A binder for the chi subunit of DNA polymerase III from Pseudomonadota faced a mixed surface: aromatic side chains to shield from water, charged groups beside them, and loop backbone in need of hydrogen-bond partners.

Target: MCANASKVRLKQAPSVTRVDFYVIEKPTERQHDQLICRLAERAWRAGHRVHIRCENEDRASSIDDLLWRYSDTAFLPHAQQNSAAADSVPVIVGHGNQTPATADVLINLGPDVPDYFSRFERVMETTGVENQARTAARERYRYYQERGYSLDTHKIGAPNGR

Starting design, a helical minibinder of 71 residues: MSRERIELYREASEKLEEIRRERGSDDRRVRRVRRMKEGVMEKARREGLNSPAFSLEDERYAELLREVLEE

This is the structural model for those sequences.
Amino acid sequence: MCANASKVRLKQAPSVTRVDFYVIEKPTERQHDQLICRLAERAWRAGHRVHIRCENEDRASSIDDLLWRYSDTAFLPHAQQNSAAADSVPVIVGHGNQTPATADVLINLGPDVPDYFSRFERVMETTGVENQARTAARERYRYYQERGYSLDTHKIGAPNGR
Amino acid sequence: MSRERIELYREASEKLEEIRRERGSDDRRVRRVRRMKEGVMEKARREGLNSPAFSLEDERYAELLREVLEE
């Protein structure tokens, strides 16, 4: 019986956070929320643990509920960070600056860049719908850019454009 | 939730999306899962729960999803 399965990862390469901005042209709030859910799903399907950081508890509750409803075919295991199920699911929904226990991917829905962002291999940013949210997103982009992080911008969604 | 359960949910979600893509939203398996999810959310609302997350640990979901994977 051969048991020589190599899972050793090289520890010498420092982890440098990669930042991706995801943008929908002229989004509605619903389209923006759906994008969040699909980003979490994509990261989960890729084998990652995901932390979705919302601005406040009401937003976290809304996203937590939507993760259940956004797709007839998705069965994404998730929980709010302060719930008893949080330690046993791959996707966590939290708010404020509460540091997650472990995760590989941060989806940031707050207005600022959280102090702990560099613990993640990847930060996924969205621009939001309202002018205030879009202005805050541009400031977060500048924050990463001024500090030399890798930044990519992705146009997401294929609205029914005829 | 165990790793085995999480992997089951990942596999089932992939299969269901494939079924929906190939057979449409009216496929019996997709409708069955949609109806189950609607029932879980209704139960959570009726009981005053703020999230159906604990329902994902229910063995009934695992059993249904295993059936979908076998079909």
């Amino acid at each position: 019986m051969c048991a020589n399965a190599s899972k050793v990862r090289l520890k010498q390469a420092p982890s440098v956070t990669r930042v991706d901005f995801y943008v929908i042209e002229k989004p509605t709030e619903r389209q923006h929320d759906q994008l969040i859910c699909r980003l979490a799903e994509r990261a989960w399907r890729a084998g990652h643990r995901v932390h979705i950081r919302c601005e406040n508890e009401d937003r976290a509750s809304s996203i937590d509920d939507l993760l259940w409803r956004y797709s007839d075919t998705a069965f994404l295991p998730h929980a709010q960070q302060n719930s008893a199920a949080a330690d046993s699911v791959p996707v966590i929904v939290g708010h404020g600056n509460q540091t997650p226990a472990t995760a590989d991917v941060l989806i940031n829905l707050g207005p600022d860049v959280p102090d702990y962002f560099s613990r993640f291999e990847r930060v996924m940013e969205t621009t939001g719908v309202e002018n205030q949210a879009r202005t805050a997103a541009r400031e977060r982009y500048r924050y990463y850019q001024e500090r030399g992080y890798s930044l990519d911008t992705h146009k997401i969604g294929a609205p029914n454009g005829r | 939730m165990s790793r085995e359960r999480i992997e089951l949910y990942r596999e089932a979600s992939e299969k269901l999306e494939e079924i929906r893509r190939e057979r449409g939203s009216d496929d019996r398996r997709v409708r069955r899962v949609r109806r189950m999810k609607e029932g879980v959310m209704e139960k959570a609302r009726r009981e005053g729960l703020n999230s159906p997350a604990f329902s994902l640990e229910d063995e009934r979901y695992a059993e249904l999803l295993r059936e979908v994977l076998e079909e």

All structures and outcomes here were computed rather than measured, and real binding may differ. Each variant was built on the best design so far, the reference, and compared with it. Substituted residues are always the binder's, and those they touched are the target's.

The first variant combined S to Y at position 13 in helix 1 with K to R at position 37 in helix 2. S13 had hydrogen-bonded to target R45 and F75, and K37 to the backbone of W68, S71 and A74. The pair greatly strengthened predicted binding and became the reference. Y13 hydrogen-bonded to target E41 and Y70 and lay against W44, R45, F75 and L76, while R37 bonded to the backbone of W68 and D72. The ring plausibly filled space that serine left open, though neither substitution was tested alone.

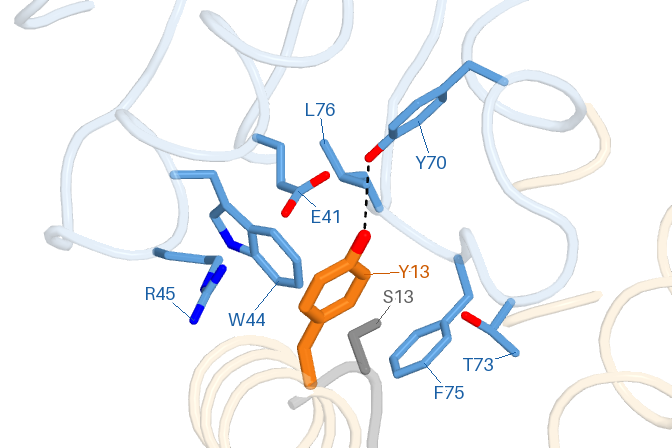
S to Y at position 13, old side chain gray and new orange, with target residues including E41, W44 and F75 in blue. In every panel, a dashed line is a polar contact in that particular model; only those that persist from model to model count as bonds in the text.

Next came D to S at loop position 26, which had no lasting contact, and M to Q at position 36 in helix 2, which rested on target F75. Afterwards, the modelled binder held on far more loosely than the reference. Neither new residue engaged the target, and binder Y13 and V33 also left F75, suggesting that an amide suited this nonpolar cluster poorly.

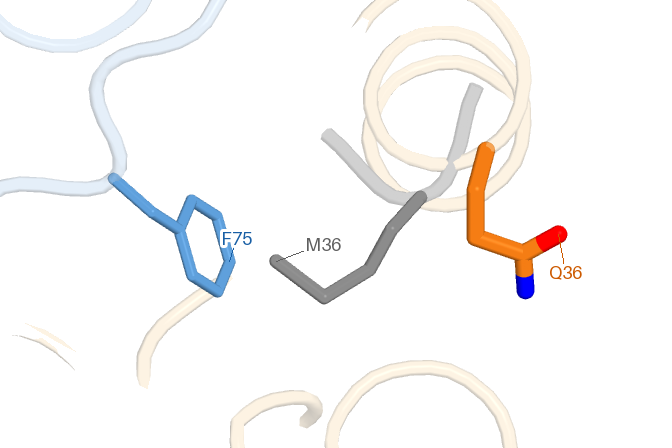
M to Q at position 36, beside target F75.

Y to M at position 13 replaced the partner of target E41 and Y70, while V to Y at position 30 in helix 2 enlarged a residue that grazed T73. According to the prediction, the binder became much worse at holding the target. Y30 hydrogen-bonded to target D72 and T73, but binder R20 lost both. M13 kept considerable packing without tyrosine's hydrogen bonds, so either change could have been costly.

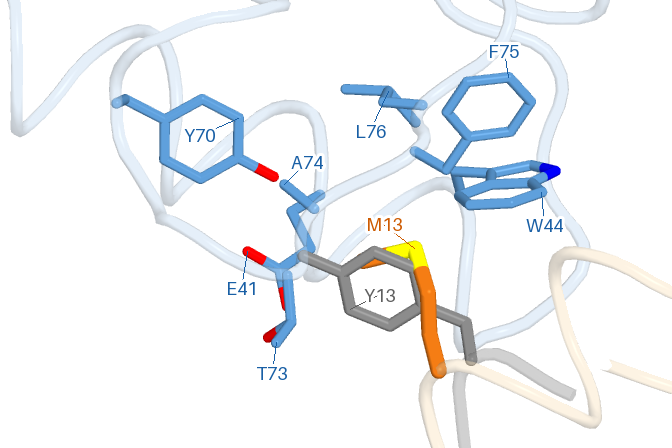
Y to M at position 13, with target E41, W44, Y70 and F75.

Y to N at position 13 was then paired with M to Q at position 36, altering two neighbours of target F75. The computed outlook was probably negative. N13 touched target A74 and bonded to the F75 backbone, but seemed too short to span tyrosine's patch. Q36 again found no steady partner.

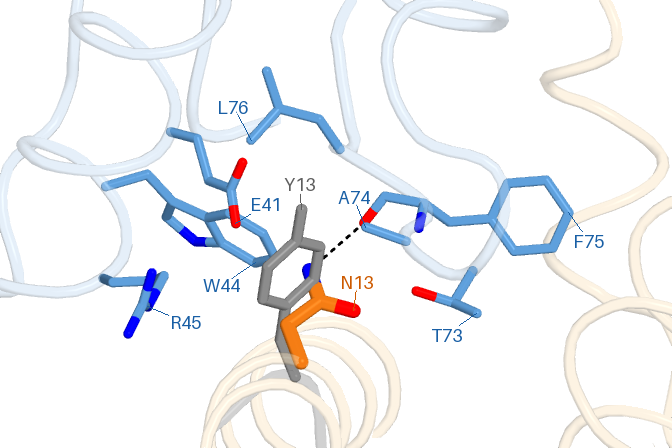
Y to N at position 13, with target E41, A74 and F75.

R to W at binder position 45 in helix 2 removed a positive charge near target R69, and A to Y at position 53 in helix 3 enlarged a residue skimming W68, H78, A85 and V89. With both, the complex was expected to be less stable. Y53 reached target A85, S88 and V89, but binder F54 lost A84 and A85, so the tyrosine may merely have displaced its neighbour.

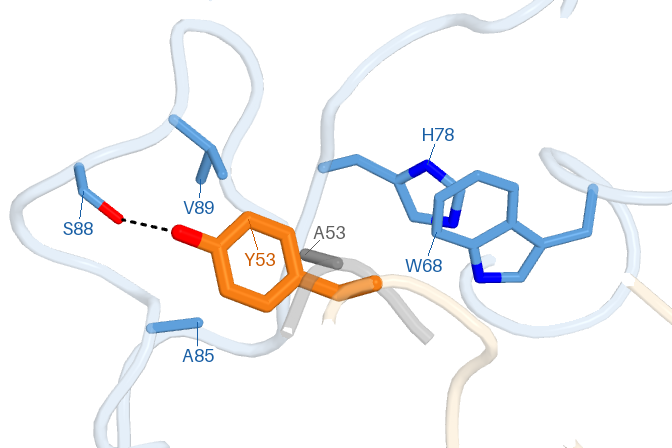
A to Y at position 53, with target A85, S88 and V89.

M to L at position 1 changed the terminal residue lying on target P77 and S88, and R to I at position 37 changed the donor to the W68 and D72 backbone. The predicted verdict was strongly detrimental. L1 retained most contacts. I37 touched target W68 and F75, but its side chain could not hydrogen-bond, and binder R20 and R34 lost their salt bridges to D72. The target loop apparently needed a polar anchor.

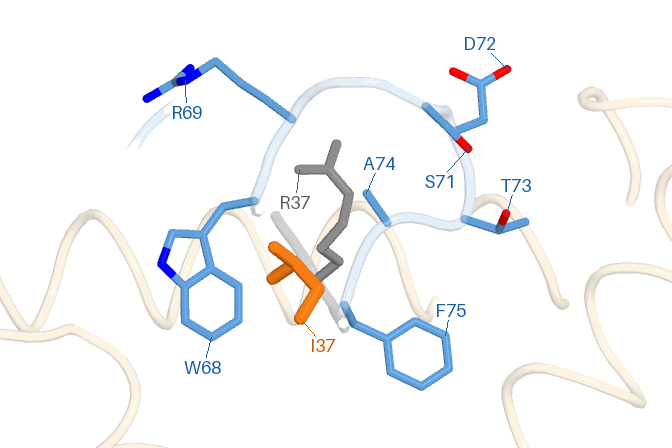
R to I at position 37, with target W68, D72 and F75.

In helix 1, R to N at position 3, near target R49, accompanied L to P at position 16, which touched F75. Together they sharply weakened predicted binding. The binder could not be placed reliably, perhaps because proline interrupted the helix's backbone hydrogen bonds.

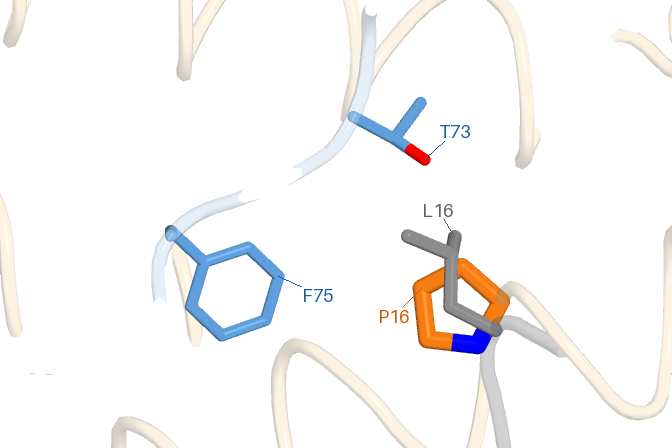
L to P at position 16, overlaid on the earlier design's pose, with target T73 and F75.

R to K at position 37 restored lysine where arginine had bonded to target W68 and D72, and A to L at position 53 extended the alanine that skimmed W68 and V89. After these substitutions, the binder was predicted to hold on more tightly, and it became the reference. K37 bonded to the backbone of target W68, S71 and A74, while L53 settled against W68, P77 and V89. Lysine's compact charged tip may have fitted the loop, and leucine the nonpolar patch, but their contributions could not be separated.

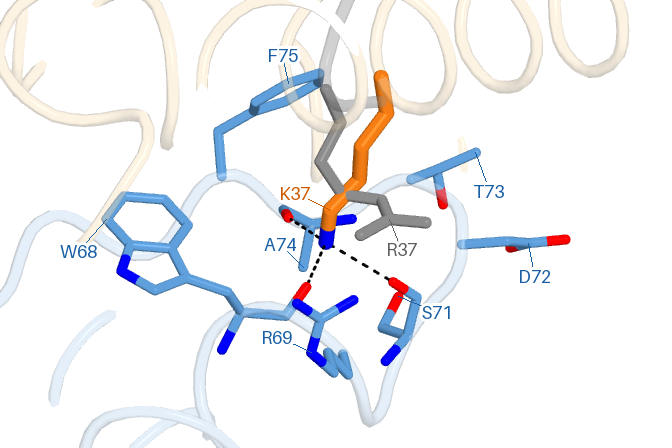
R to K at position 37, with target W68, S71, D72 and A74.

Within helix 2, V to Y at position 33, which touched target T73 and F75, came with R to D at position 45, then without a steady partner. The prediction made this binder far worse at holding the target. D45 formed a salt bridge with target R69, but Y33 kept only T73, possibly being too bulky for valine's place beside F75.

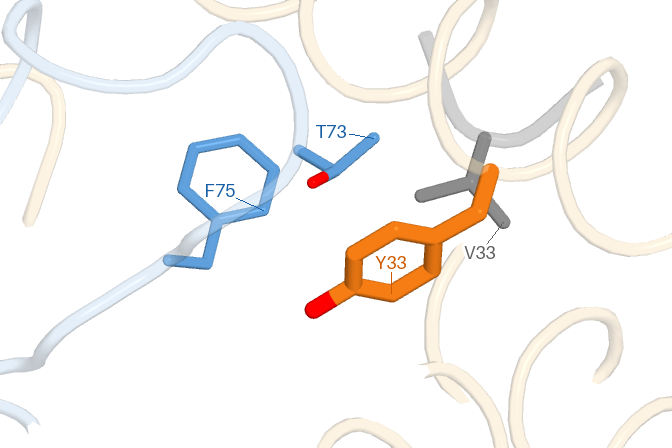
V to Y at position 33, with target T73 and F75.

Another variant carried I to F at position 6 in helix 1, against target P77 and P90, and M to L at position 36, against F75. Its computed binding outlook was negative. L36 kept F75 and F6 added target S88 and V89, but binder M1 lost P77 and S88, and binder Y9 lost W44. The larger ring may have crowded its neighbours.

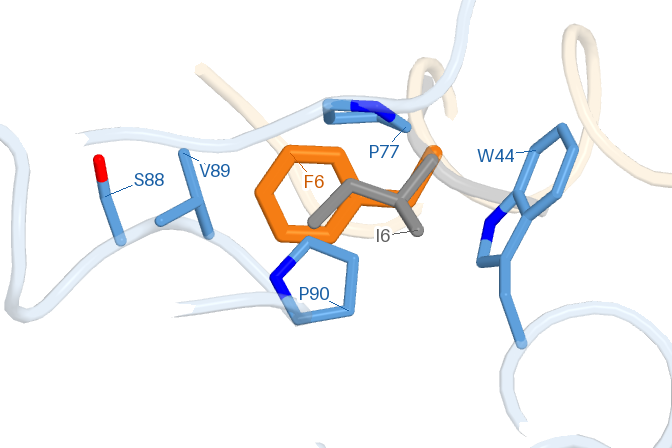
I to F at position 6, with target P77, S88, V89 and P90.

M to I at position 1 and L to H at position 16 replaced residues resting on target P77 and T73, respectively. The resulting complex was expected to be much less stable. I1 kept only its backbone bond to target S88, H16 stayed on T73, and binder Y9 and R10 lost W44 and R45, respectively. Helix 1 perhaps sat less snugly.

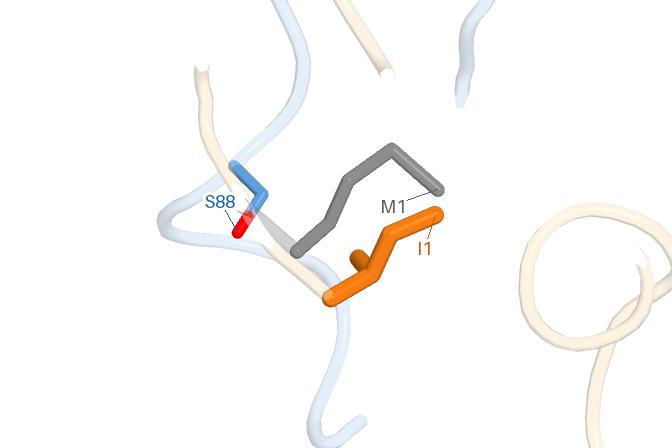
M to I at position 1 near target S88, with the old binder overlaid on the new pose.

Y to F at position 9, on target W44 and F75, was combined with L to K at position 56 in helix 3, on W68 and F75. The prediction judged the pair detrimental. F9 kept its partners and added P77, whereas K56 made no lasting contact, probably because burying a charge there was costly.

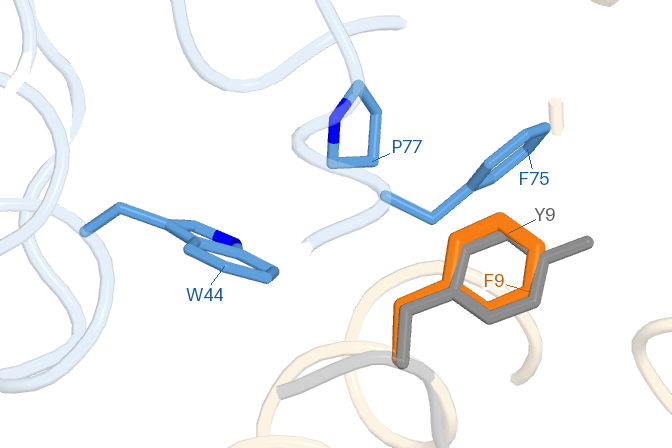
Y to F at position 9, with target W44, F75 and P77.

R to E at position 10 reversed the charge of a residue that lay on target W44 and bonded to the R45 backbone, while V to N at position 33 put an amide by T73 and F75. Modelled binding weakened greatly, and the binder shifted. E10 touched target W44 and F75, and N33 bonded to the D72 backbone. Both arginine's hydrogen bond and valine's packing may have been missed.

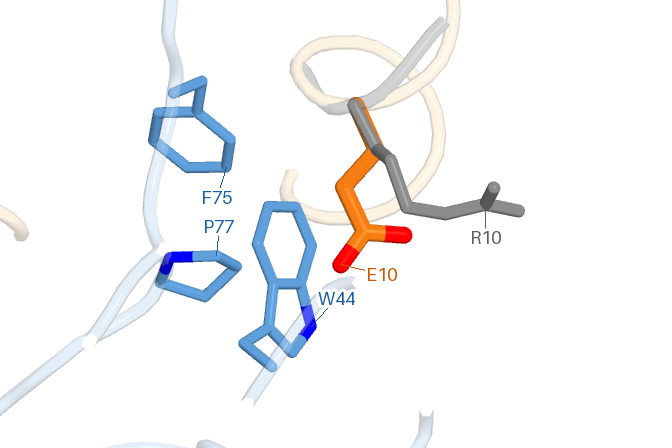
R to E at position 10 near target W44, F75 and P77, with the old binder overlaid on the new pose.

R to F at position 10 replaced the same partner of target W44 and R45, alongside S to E at loop position 51, which brushed W68. Afterwards, the predicted hold was far looser than the reference's. No dependable arrangement emerged, so contacts could not explain the result.

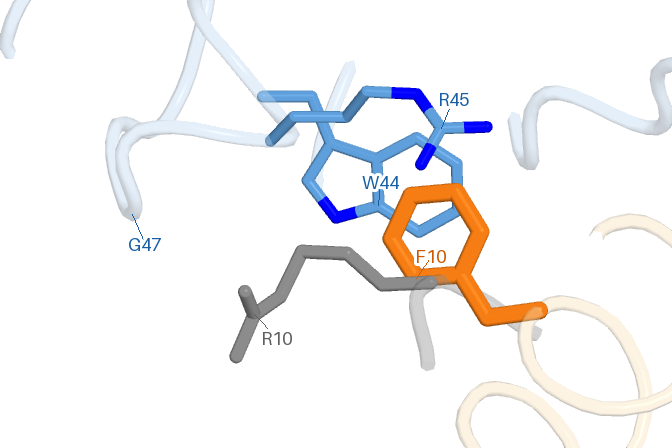
R to F at position 10, with target W44, R45 and G47.

E to W at position 14 in helix 1 changed the salt-bridge partner of target R45, and V to P at position 30 changed a marginal neighbour of T73. By the prediction, the binder held the target much less well. W14 still lay on R45 and bonded to its backbone, but offered no opposite charge. Proline may also have distorted helix 2.

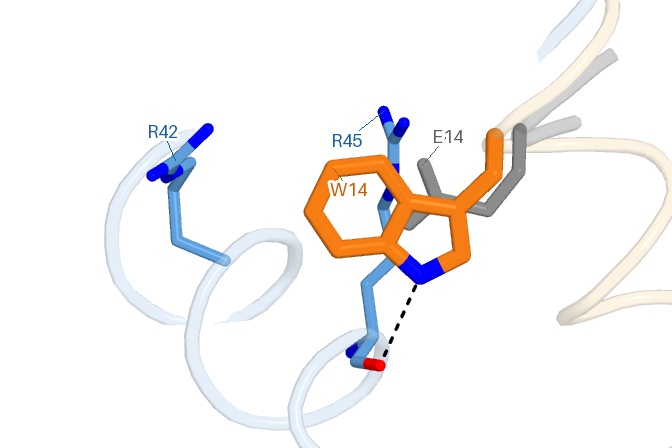
E to W at position 14, with target R42 and R45.

R to E at position 20 in helix 1 and R to D at position 34 in helix 2 reversed both charges paired with target D72. The computed outlook was strongly negative. No credible placement was found, consistent with repulsion between the new carboxylates and D72.

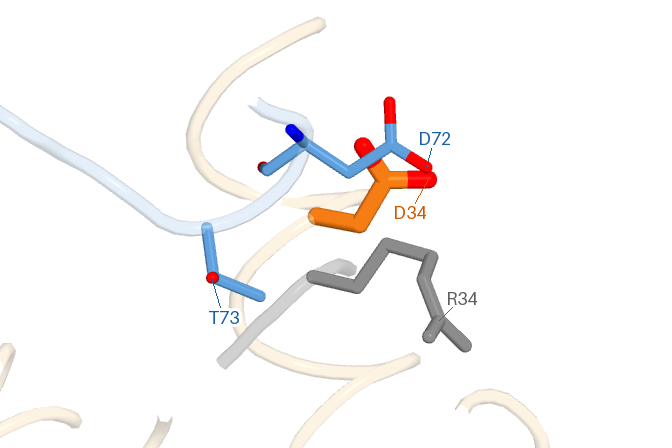
R to D at position 34, with target D72 and T73.

M to S at position 1, which touched target P77 and S88, accompanied Y to I at position 13, which bonded to E41 and lay on W44, R45, T73 and A74. With these substitutions, the modelled complex was much less stable. S1 had no lasting partner, and I13 kept only target A74. The shorter, branched isoleucine presumably could replace neither tyrosine's reach nor its hydroxyl.

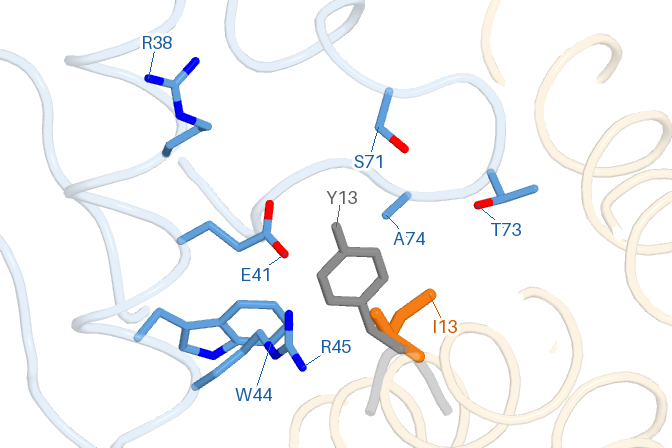
Y to I at position 13, with target E41, W44, R45, T73 and A74.

E to H at position 17, at the fringe of target R45 and T73, came with R to H at position 20, which bonded to D72 and T73. The computed verdict was severely detrimental. H17 gained a hydrogen bond to target R45, but H20 lost both partners, presumably being too short and mostly uncharged.

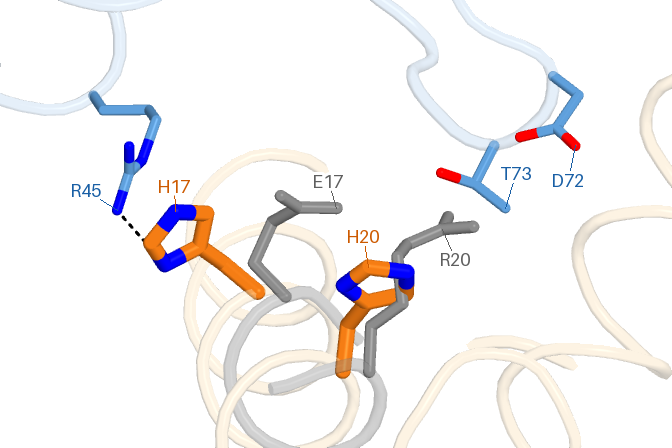
E to H at position 17 and R to H at position 20, with target R45, D72 and T73.

I to Y at position 6, on target P77 and P90, was joined by L to W at position 53, on W68, P77 and V89. The pair greatly weakened predicted binding. Y6 hydrogen-bonded to target W44, but W53 lost V89, and binder Y9, R10 and E14 lost packing on target W44 or R45. The larger rings may have propped the surfaces apart.

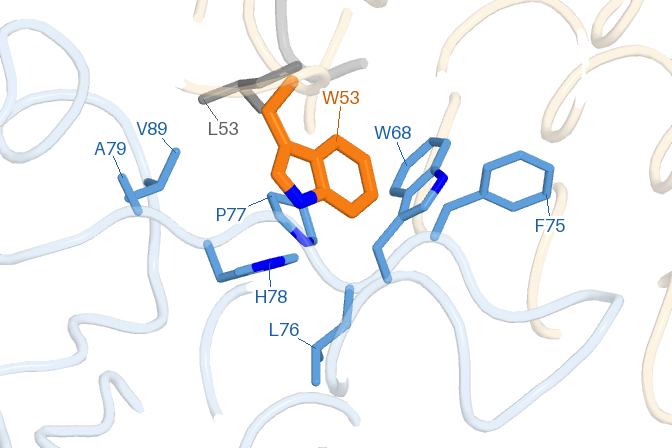
L to W at position 53, with target W68, P77 and V89.

The best design overall carried S to Y at position 13 and A to L at position 53, with the original lysine back at position 37. It was predicted to bind far better than the starting design, through a confidently modelled interface.

Final design: MSRERIELYREAYEKLEEIRRERGSDDRRVRRVRRMKEGVMEKARREGLNSPLFSLEDERYAELLREVLEE

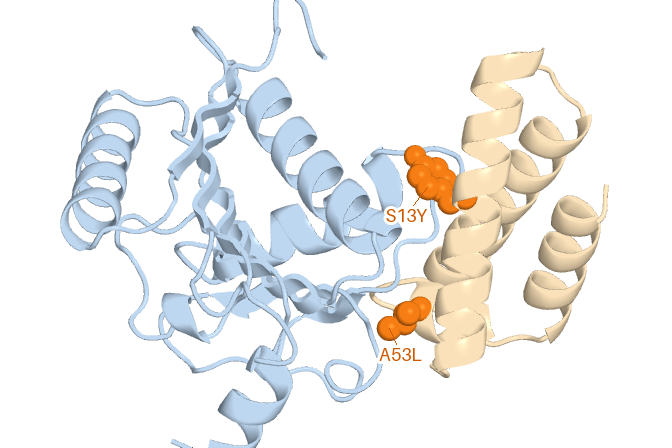
The final complex, target pale blue and binder pale orange, with the substituted side chains Y13 and L53 as orange spheres.

Because substitutions came in pairs, each position's preference remained an inference. The predictions favored a tyrosine at binder position 13, spanning target W44 and R45 while bonding to E41, and a lysine at position 37 donating hydrogen bonds to the target's backbone. Around these, they favored binder R20 and R34 facing target D72, with binder R10 and E14 engaging target R45. Nonpolar cover came from binder Y9, V33, M36 and L56 around target F75, and from binder M1, I6 and L53 around target P77. The predictions argued against large rings at positions 6, 33 and 53, polar or charged side chains at 33, 36 and 56, acids facing target D72, and prolines within the first two helices.